# Designing a minibinder against a SocA-like Panacea domain

The target was an antitoxin SocA-like Panacea domain-containing protein from Bacteroidia, possibly one domain of a longer chain. The binder was a 70-residue miniprotein.

Target sequence: MNDDILKIKAALLYVVSAFEGVDILRTFKILYFANKEHLALYGRPIIKDEFYALQNGPVPSKIYDAVKLAQGKANAFQTDEIKELANSIIAGGEDDLNYVIYGKQAPDMDELSKSDVVCLNKSIAESKDLSFKQLSDKSHDYAWDKAWKLQPASKMDILDIARAAGVSDEMSAYIKEQSEIDAILS

Starting binder sequence: MKVKLPKIEPDDSNPEKRWGNLGEILWLLLRANEISEEEYERYRKAIAESGGEKSEESDELIKKYEEARK

This is the structural model for those sequences.
Amino acid sequence: MNDDILKIKAALLYVVSAFEGVDILRTFKILYFANKEHLALYGRPIIKDEFYALQNGPVPSKIYDAVKLAQGKANAFQTDEIKELANSIIAGGEDDLNYVIYGKQAPDMDELSKSDVVCLNKSIAESKDLSFKQLSDKSHDYAWDKAWKLQPASKMDILDIARAAGVSDEMSAYIKEQSEIDAILS
Amino acid sequence: MKVKLPKIEPDDSNPEKRWGNLGEILWLLLRANEISEEEYERYRKAIAESGGEKSEESDELIKKYEEARK
């Protein structure tokens, strides 16, 4: 089992377990904001999912696939990694904009560092009372705007996300080096 | 059951907004497994080359999206 997917599962379950059912948009934005802040503070994201710049803001692709698979969609991706995520949640409802997500198991807290949890808690607290429009608007940051305009269906660049978070040039260089090391080791 | 896809209507008169909407359509079709990775790259390249302007490829992609929504 890929350690990256287990950490994605833990973070996803941590977020959804904080609610009695949470919609898909709020879930994605909470994870994006926590990832962005952790990246800015510590030079690494919490999760290594790929965020894509869509109309309503950043969307994590592996988590998106998992939610669709959990909904029982016949056409969704069904890799072992996506199944691992999907089997951990219940995605209810029949409206693709209003699906409510529940965790089927507790998050594996051994996968989450203290700094991960602090950023997740902060993002949950800041996001829980925001409307759909407020969450969407907040997520249309520099990184989203650049990706949206660069190429159709663009993946958001980690250095652009860091810049949107206001990191120093020194932190940006550090993040670039770590990202290049991760790409070699993958 | 099919993946339920949102309504997206690209504006033919504004290539920049059309660009973004076509990209979203393209991504959603791929994630719904309605197009192959080969088809995805063909459309993505065609949209990028046209700058979001109306083209045979973008018309075809929009038609695929509307069929997938049924």
């Amino acid at each position: 089992m890929n350690d990256d997917i287990l950490k994605i599962k833990a973070a996803l379950l941590y977020v959804v377990s904080a609610f009695e059912g949470v919609d898909i948009l709020r879930t994605f934005k909470i994870l994006y904001f926590a990832n962005k802040e952790h990246l800015a503070l510590y030079g690494r994201p919490i999760i290594k999912d790929e965020f894509y710049a869509l109309q309503n803001g950043p969307v994590p692709s592996k988590i998106y696939d998992a939610v669709k698979l959990a909904q029982g969609k016949a056409n969704a991706f069904q890799t072992d990694e996506i199944k691992e995520l999907a089997n951990s949640i219940i995605a209810g409802g029949e409206d693709d904009l209003n699906y409510v997500i529940y965790g089927k198991q507790a998050p594996d807290m051994d996968e989450l560092s203290k700094s991960d949890v602090v950023c997740l808690n902060k993002s949950i607290a800041e996001s829980k009372d925001l409307s759909f429009k407020q969450l969407s608007d907040k997520s249309h940051d520099y990184a989203w705007d650049k990706a949206w305009k660069l190429q159709p269906a663009s993946k958001m660049d980690i250095l652009d996300i860091a810049r949107a978070a206001g990191v120093s040039d020194e932190m940006s260089a550090y993040i670039k080096e770590q990202s290049e090391i991760d790409a070699i080791l993958s | 059951m099919k993946v339920k896809l949102p309504k997206i209507e690209p504006d033919d008169s504004n290539p920049e907004k059309r660009w973004g909407n076509l990209g979203e359509i393209l991504w959603l079709l791929l994630r719904a497994n309605e197009i192959s990775e080969e088809e995805y790259e063909r459309y993505r390249k065609a949209i990028a080359e046209s700058g979001g302007e109306k083209s045979e490829e973008s018309d075809e992609l929009i038609k695929k999206y509307e069929e997938a929504r049924k």

The site on the target combined strand residues Y52 and V59, neighboring loop residues L54 and Q55, and a helix bearing S61, Y64, D65 and K68. It also took in the G72–F77 loop and the W148–A153 stretch.

All structures and binding effects described here were computed, and none was measured. Each round mutated the incumbent, the best design up to that point, and was judged against it.

## Helix 1 and its surroundings

Round 1 made E24L in the binder's first helix, where the glutamate lay against target L54 and Q55 and hydrogen-bonded to the Q55 backbone. The mutation was expected to hurt badly, and the model found no reliable pose. Leucine cannot make that side-chain hydrogen bond, which probably mattered more than any added hydrophobic contact.

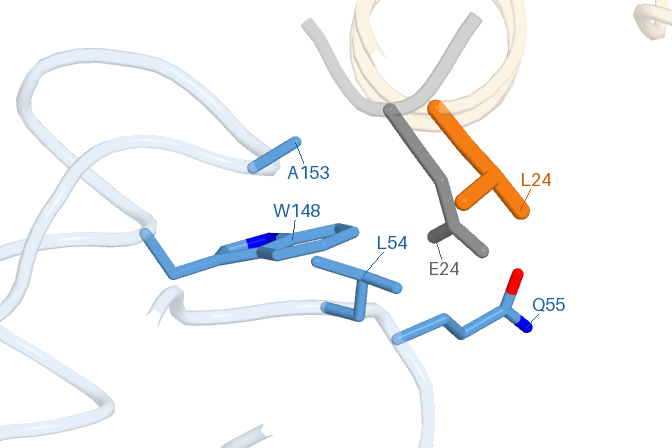
E24L near target L54 and Q55, with the old side chain gray, the new one orange and target residues blue. Here and below, any dashes link polar atoms that lie close in one sampled model; the description keeps to bonds found in a majority of the models.

Round 2 combined K2Q, E24V, R31E and R44H. Binder K2 had grazed target K73, and E24 had bonded to Q55. R31, in helix 1, had rested against target Y64 and F77 and formed a salt bridge with D65, while R44, in helix 2, had hydrogen-bonded to target Q151. The set was computed to be strongly unfavorable, leaving the placement uncertain. A glutamate facing D65 could be repulsive, but no single mutation could be blamed.

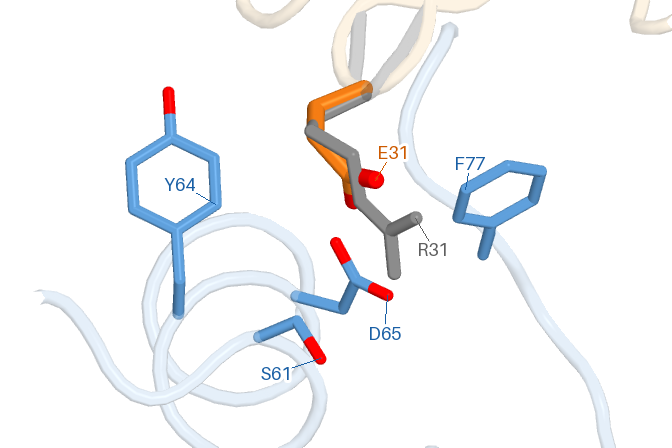
R31E beside target Y64, D65 and F77, with the variant overlaid on the earlier pose.

Round 3 tested W27F. This helix 1 tryptophan nestled among target Y52, L54, V59, S61, Y64 and A153. By the model, the variant was far less likely to bind, and it had no trustworthy pose. Phenylalanine is still aromatic, but its smaller ring presumably left this largely hydrophobic pocket underfilled.

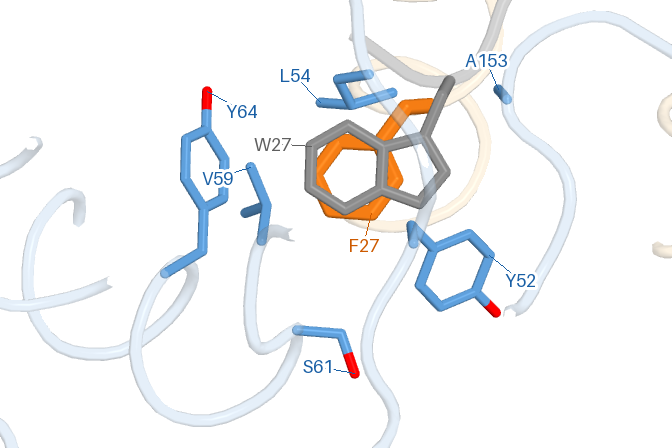
W27F among target Y52, L54, V59, S61, Y64 and A153.

In round 4, R31F replaced the arginine that touched target Y64 and F77 and paired with D65. It was expected to hurt greatly, and the binder could not be placed with confidence. A ring might suit the aromatic neighbors, but apparently could not make up for the missing positive charge.

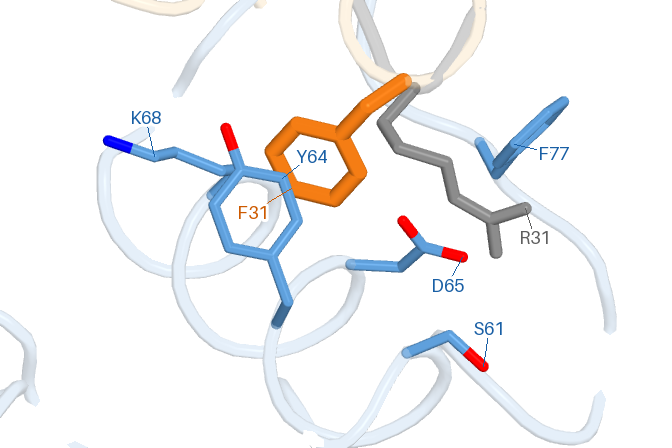
R31F near target Y64, D65 and F77, with the variant superposed on the earlier pose.

Round 5 brought together M1K, E24V, A32R and R44I. Binder M1 had brushed target G72, K73 and A74, and A32 had brushed N75. E24 and R44 had hydrogen-bonded to target Q55 and Q151, respectively. The combination was computed to be very unfavorable, with no dependable pose. Losing those hydrogen bonds was one possible cause, though the effects could not be separated.

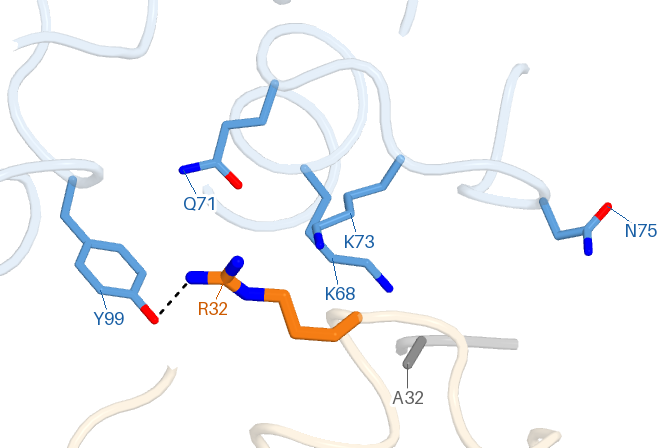
A32R near target K68, Q71, K73, N75 and Y99.

Round 6 introduced W27M at the tryptophan lodged between target Y52, L54, V59, Y64 and their neighbors. The model made binding much less likely and settled on no clear pose. Together with round 3, this suggested that the pocket needed the broad indole ring, and that hydrophobicity alone was insufficient.

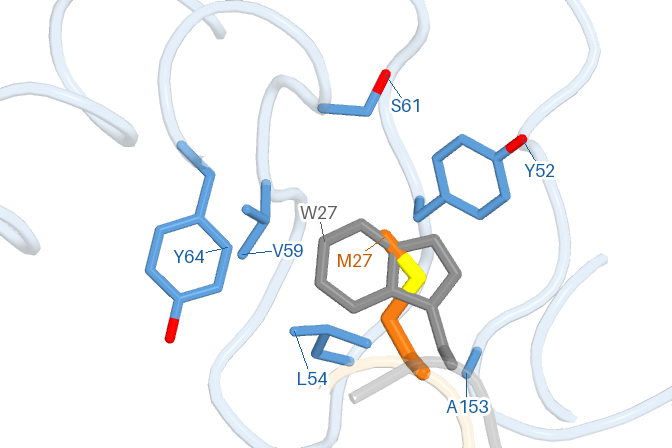
W27M among target Y52, L54, V59, S61, Y64 and A153.

## The N-terminal loop and helix 2

Round 7 made K4W in the binder's N-terminal loop, where lysine had only skimmed target K68, K73 and D95. The mutation was expected to help, and the variant became the incumbent. The tryptophan lay against target D96, while binder N33 shifted from target N75 to A76. The larger contact surface may have contributed, as may the removal of a positive charge near target lysines.

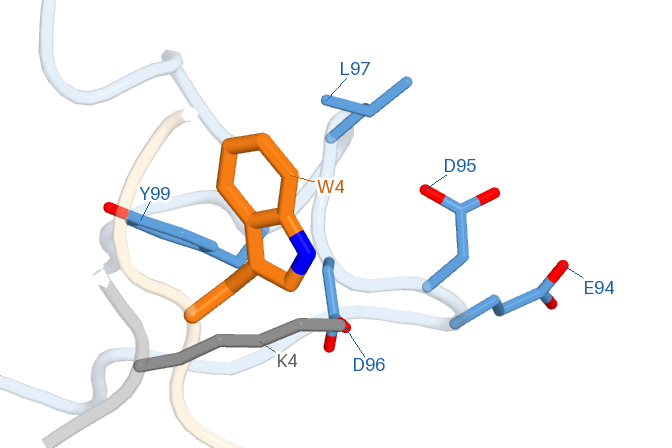
K4W beside target E94, D95, D96, L97 and Y99.

Round 8 tried V3S next door, at a valine in marginal contact with target K73. This was computed to be unfavorable. Serine made no lasting contact, binder W4 moved from target D96 to K68, and binder N33 moved from A76 to F77. Binder E34 gained a hydrogen bond to target N75, but R31 lost a backbone bond to target A76. The valine's nonpolar bulk may have helped position the loop.

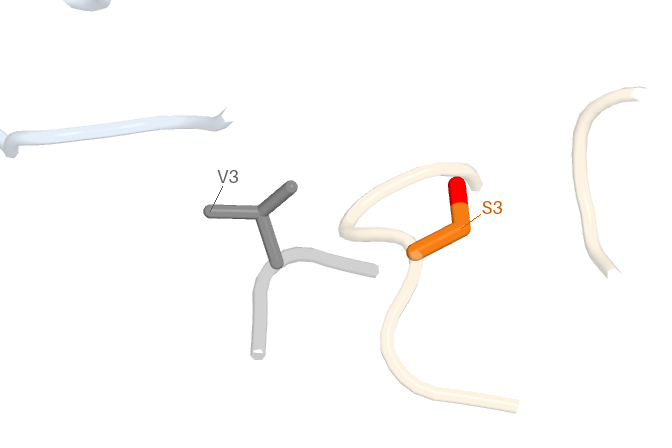
V3S with the old binder laid onto the new pose, and no target residue close enough to draw.

In round 9, A48G altered a helix 2 alanine that just reached target P152. The variant was less likely to bind, by the model. Glycine kept no consistent contact with the target, and its flexibility may also have weakened the helix.

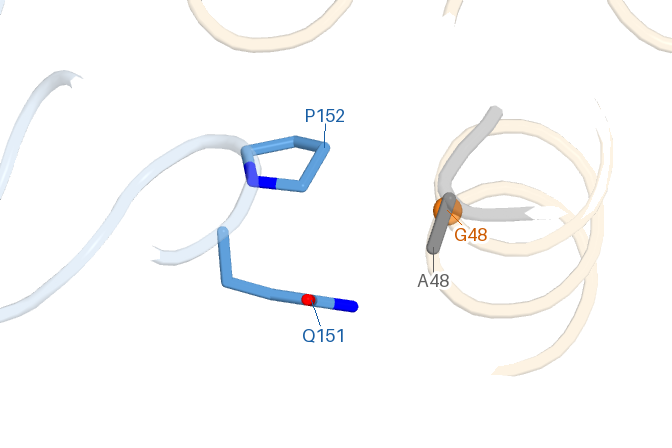
A48G near target Q151 and P152.

## Around target Y64 and the G72–F77 loop

Round 10 placed L28W in helix 1, where leucine leaned on target Y64. The change was expected to hurt severely, and no credible pose emerged. The wide, rigid ring may have been too much for the space beside the tyrosine.

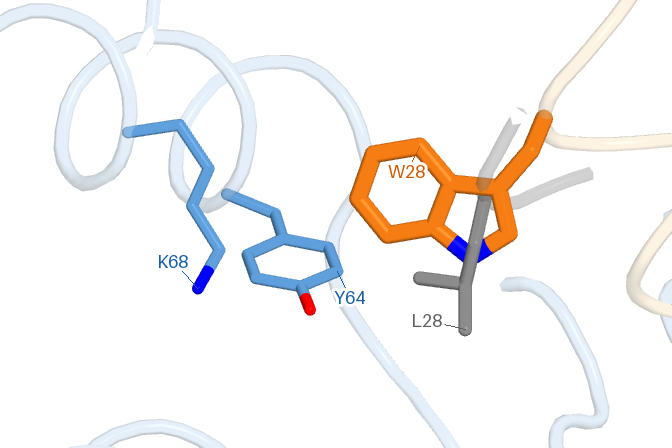
L28W near target Y64 and K68.

Round 11 combined V3I, L30W, A32V and N33D. Binder V3 had lightly touched target K73, and A32 had done the same with A74 and N75. L30 had sat against target F77, and N33 against A76. The group was computed to be highly unfavorable, and its pose was unresolved. Added bulk or the new charge could have disturbed the fit to the target loop, but this round could not tell them apart.

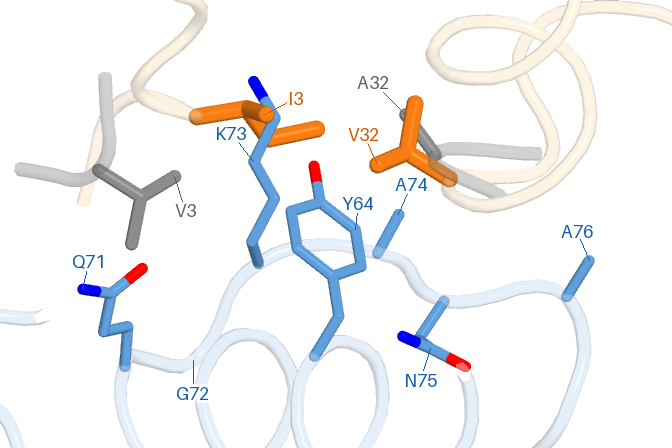
V3I and A32V near target Y64 and Q71–A76, with the variant laid onto the earlier pose.

Round 12 tested L28R, again at the leucine against target Y64. By the model, binding was about as likely as before, so the incumbent stayed. Arginine hydrogen-bonded to Y64. Elsewhere, binder M1 gained contact with target K73 and a backbone bond to A74, and binder V3 reached K68. The flexible arginine apparently fitted where tryptophan had not, though the new contacts brought no net advantage.

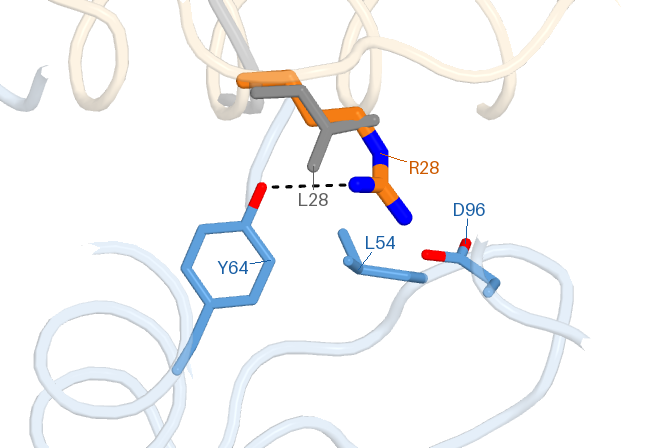
L28R near target L54, Y64 and D96.

Round 13 made E24F, replacing the glutamate that touched target L54 and bonded to the Q55 backbone. The mutation was expected to do major harm, and the model could not dock the binder reliably. Like leucine, phenylalanine offered no hydrogen-bonding group, again suggesting that this spot needed a polar partner.

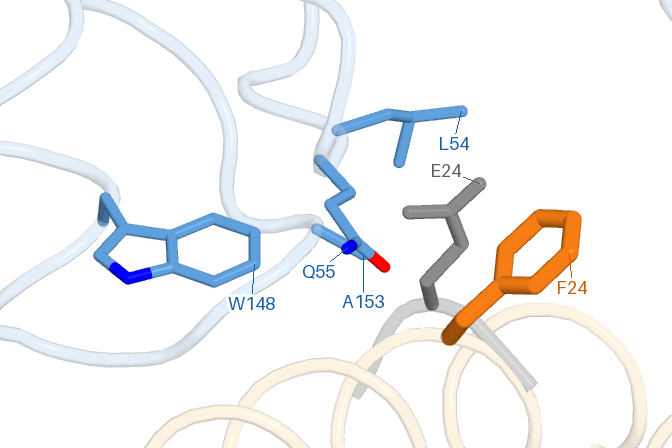
E24F near target L54, Q55, W148 and A153.

Round 14 tested N33D alone, in the loop after helix 1, where asparagine rested against target A76. It was computed to be sharply unfavorable. Aspartate still touched A76, so the contacts did not explain the result. The negative charge or the lost amide donor may have suited the target loop poorly, and this mutation could have been enough to account for round 11.

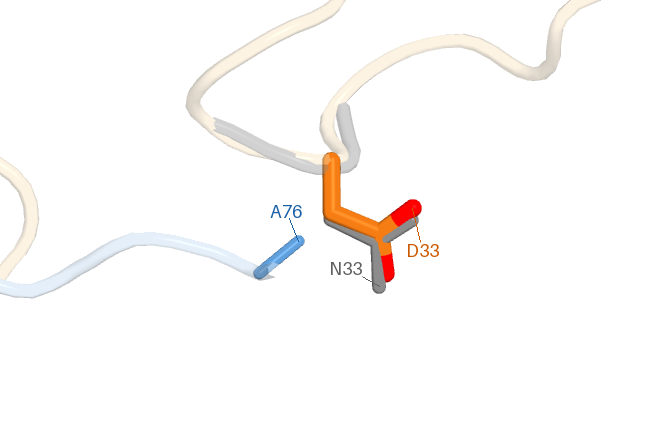
N33D beside target A76, with the old binder laid onto the new pose.

## Helix 1 and the flanking loops

Round 15 introduced W19R in helix 1. The tryptophan had hydrogen-bonded to the backbone of target W148 and lain against Q151 and P152. The variant was more likely to bind, by the model, and took over as incumbent, retaining W4. Arginine bonded to the backbone of target K149 and L150 and kept the P152 contact. Binder M1 and V3 gained contacts with target K73 and A74, respectively, while W4 left D96 and I47 left P152. The guanidinium group probably suited the exposed carbonyls at the end of this target helix.

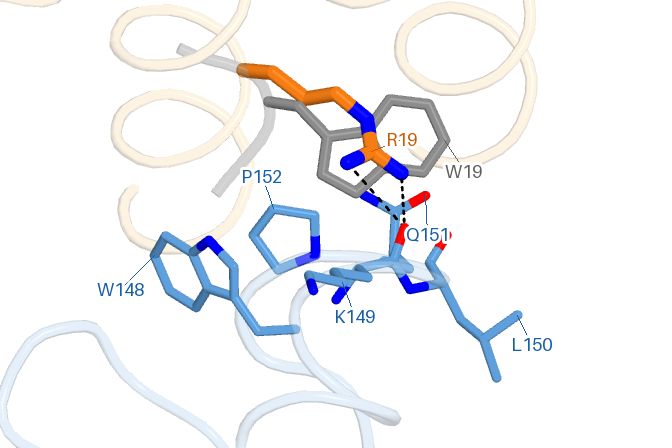
W19R beside target W148, K149, L150, Q151 and P152.

Round 16 tried R31M at the arginine that lay against target Y64 and F77 and bridged to D65. It was expected to hurt heavily, with no convincing pose. Methionine is long and flexible but uncharged. Every replacement tried here removed the positive charge, which pointed to the salt bridge as the likely requirement.

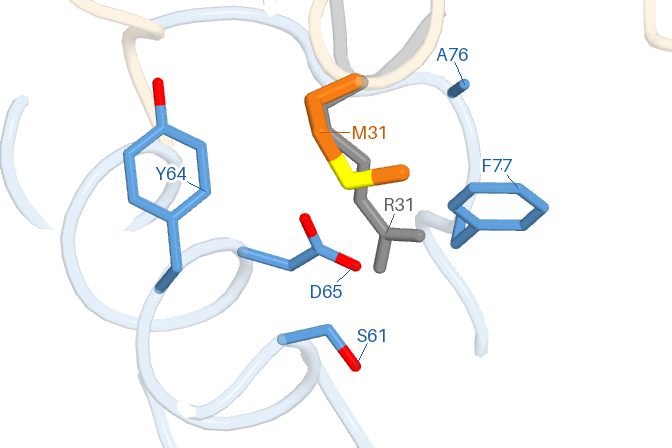
R31M near target Y64, D65 and F77, with the variant overlaid on the earlier pose.

Round 17 combined V3I, W4K, E53K and K54P. In the incumbent, binder V3 touched target K73 and A74, and W4 now lay against E94 and Y99. Binder loop residues E53 and K54 had no persistent target contact. The set was computed to be favorable and became the incumbent.

I3 contacted target K68, K73 and N75 and made a backbone hydrogen bond to N75, while binder K4, K53 and P54 had no stable contacts. Binder M1 gained a backbone bond to target A74, K2 touched N75, and A32 bonded to N75 through its backbone. M1 lost target G72, and N33 lost A76. A closer fit around N75 was a plausible reason, but no mutation could be credited individually.

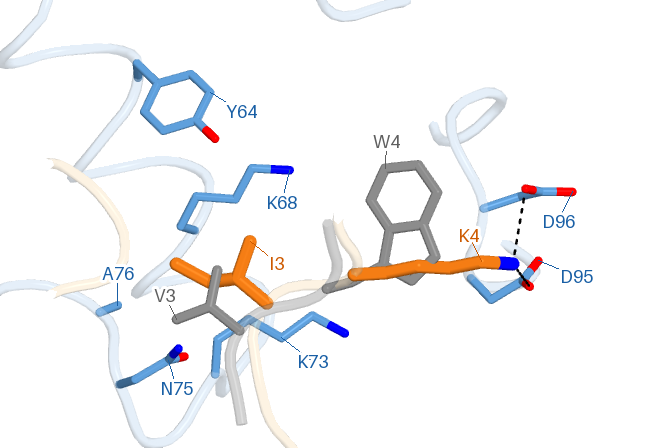
V3I and W4K near target K68, K73, N75, A76, D95 and D96.

## The resulting interface

The round 17 design was the best overall. It carried V3I, W19R, E53K and K54P, with position 4 back to its original lysine. By the model, it was far more likely to bind than the starting design, and its interface was predicted with confidence.

Final binder sequence: MKIKLPKIEPDDSNPEKRRGNLGEILWLLLRANEISEEEYERYRKAIAESGGKPSEESDELIKKYEEARK

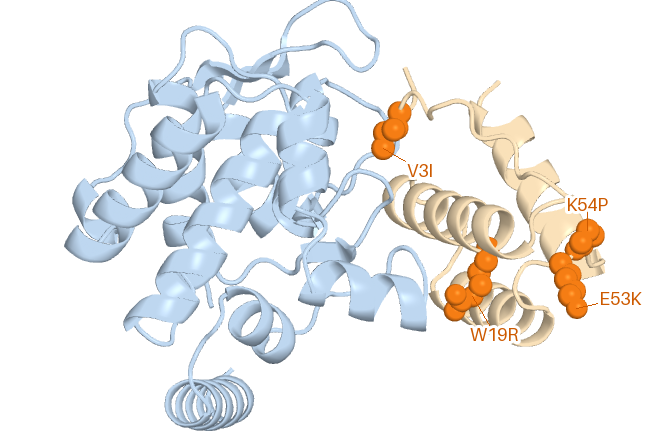
The final complex, with the target pale blue, the binder pale orange and side chains that differ from the start shown as orange spheres.

The predictions favored an interface carried by binder helix 1: a full-sized W27 in the pocket of target Y52, L54, V59, Y64 and A153, a hydrogen-bonding E24 at the Q55 backbone, and a positive R31 facing D65. They also preferred R19 to tryptophan against the backbone of target K149 and L150.

At the target's N75 loop, the favored design had a branched hydrophobic residue at binder position 3 and a neutral N33, which bonded to the N75 backbone and touched F77. Binder A32 and E34 also hydrogen-bonded to N75. Position 28 accepted leucine or arginine, and tryptophan at position 4 proved dispensable in the final combination. The predictions argued against nonpolar replacements at binder positions 24 and 31, smaller side chains at 27, tryptophan at 28, aspartate at 33, serine at 3 and glycine at 48.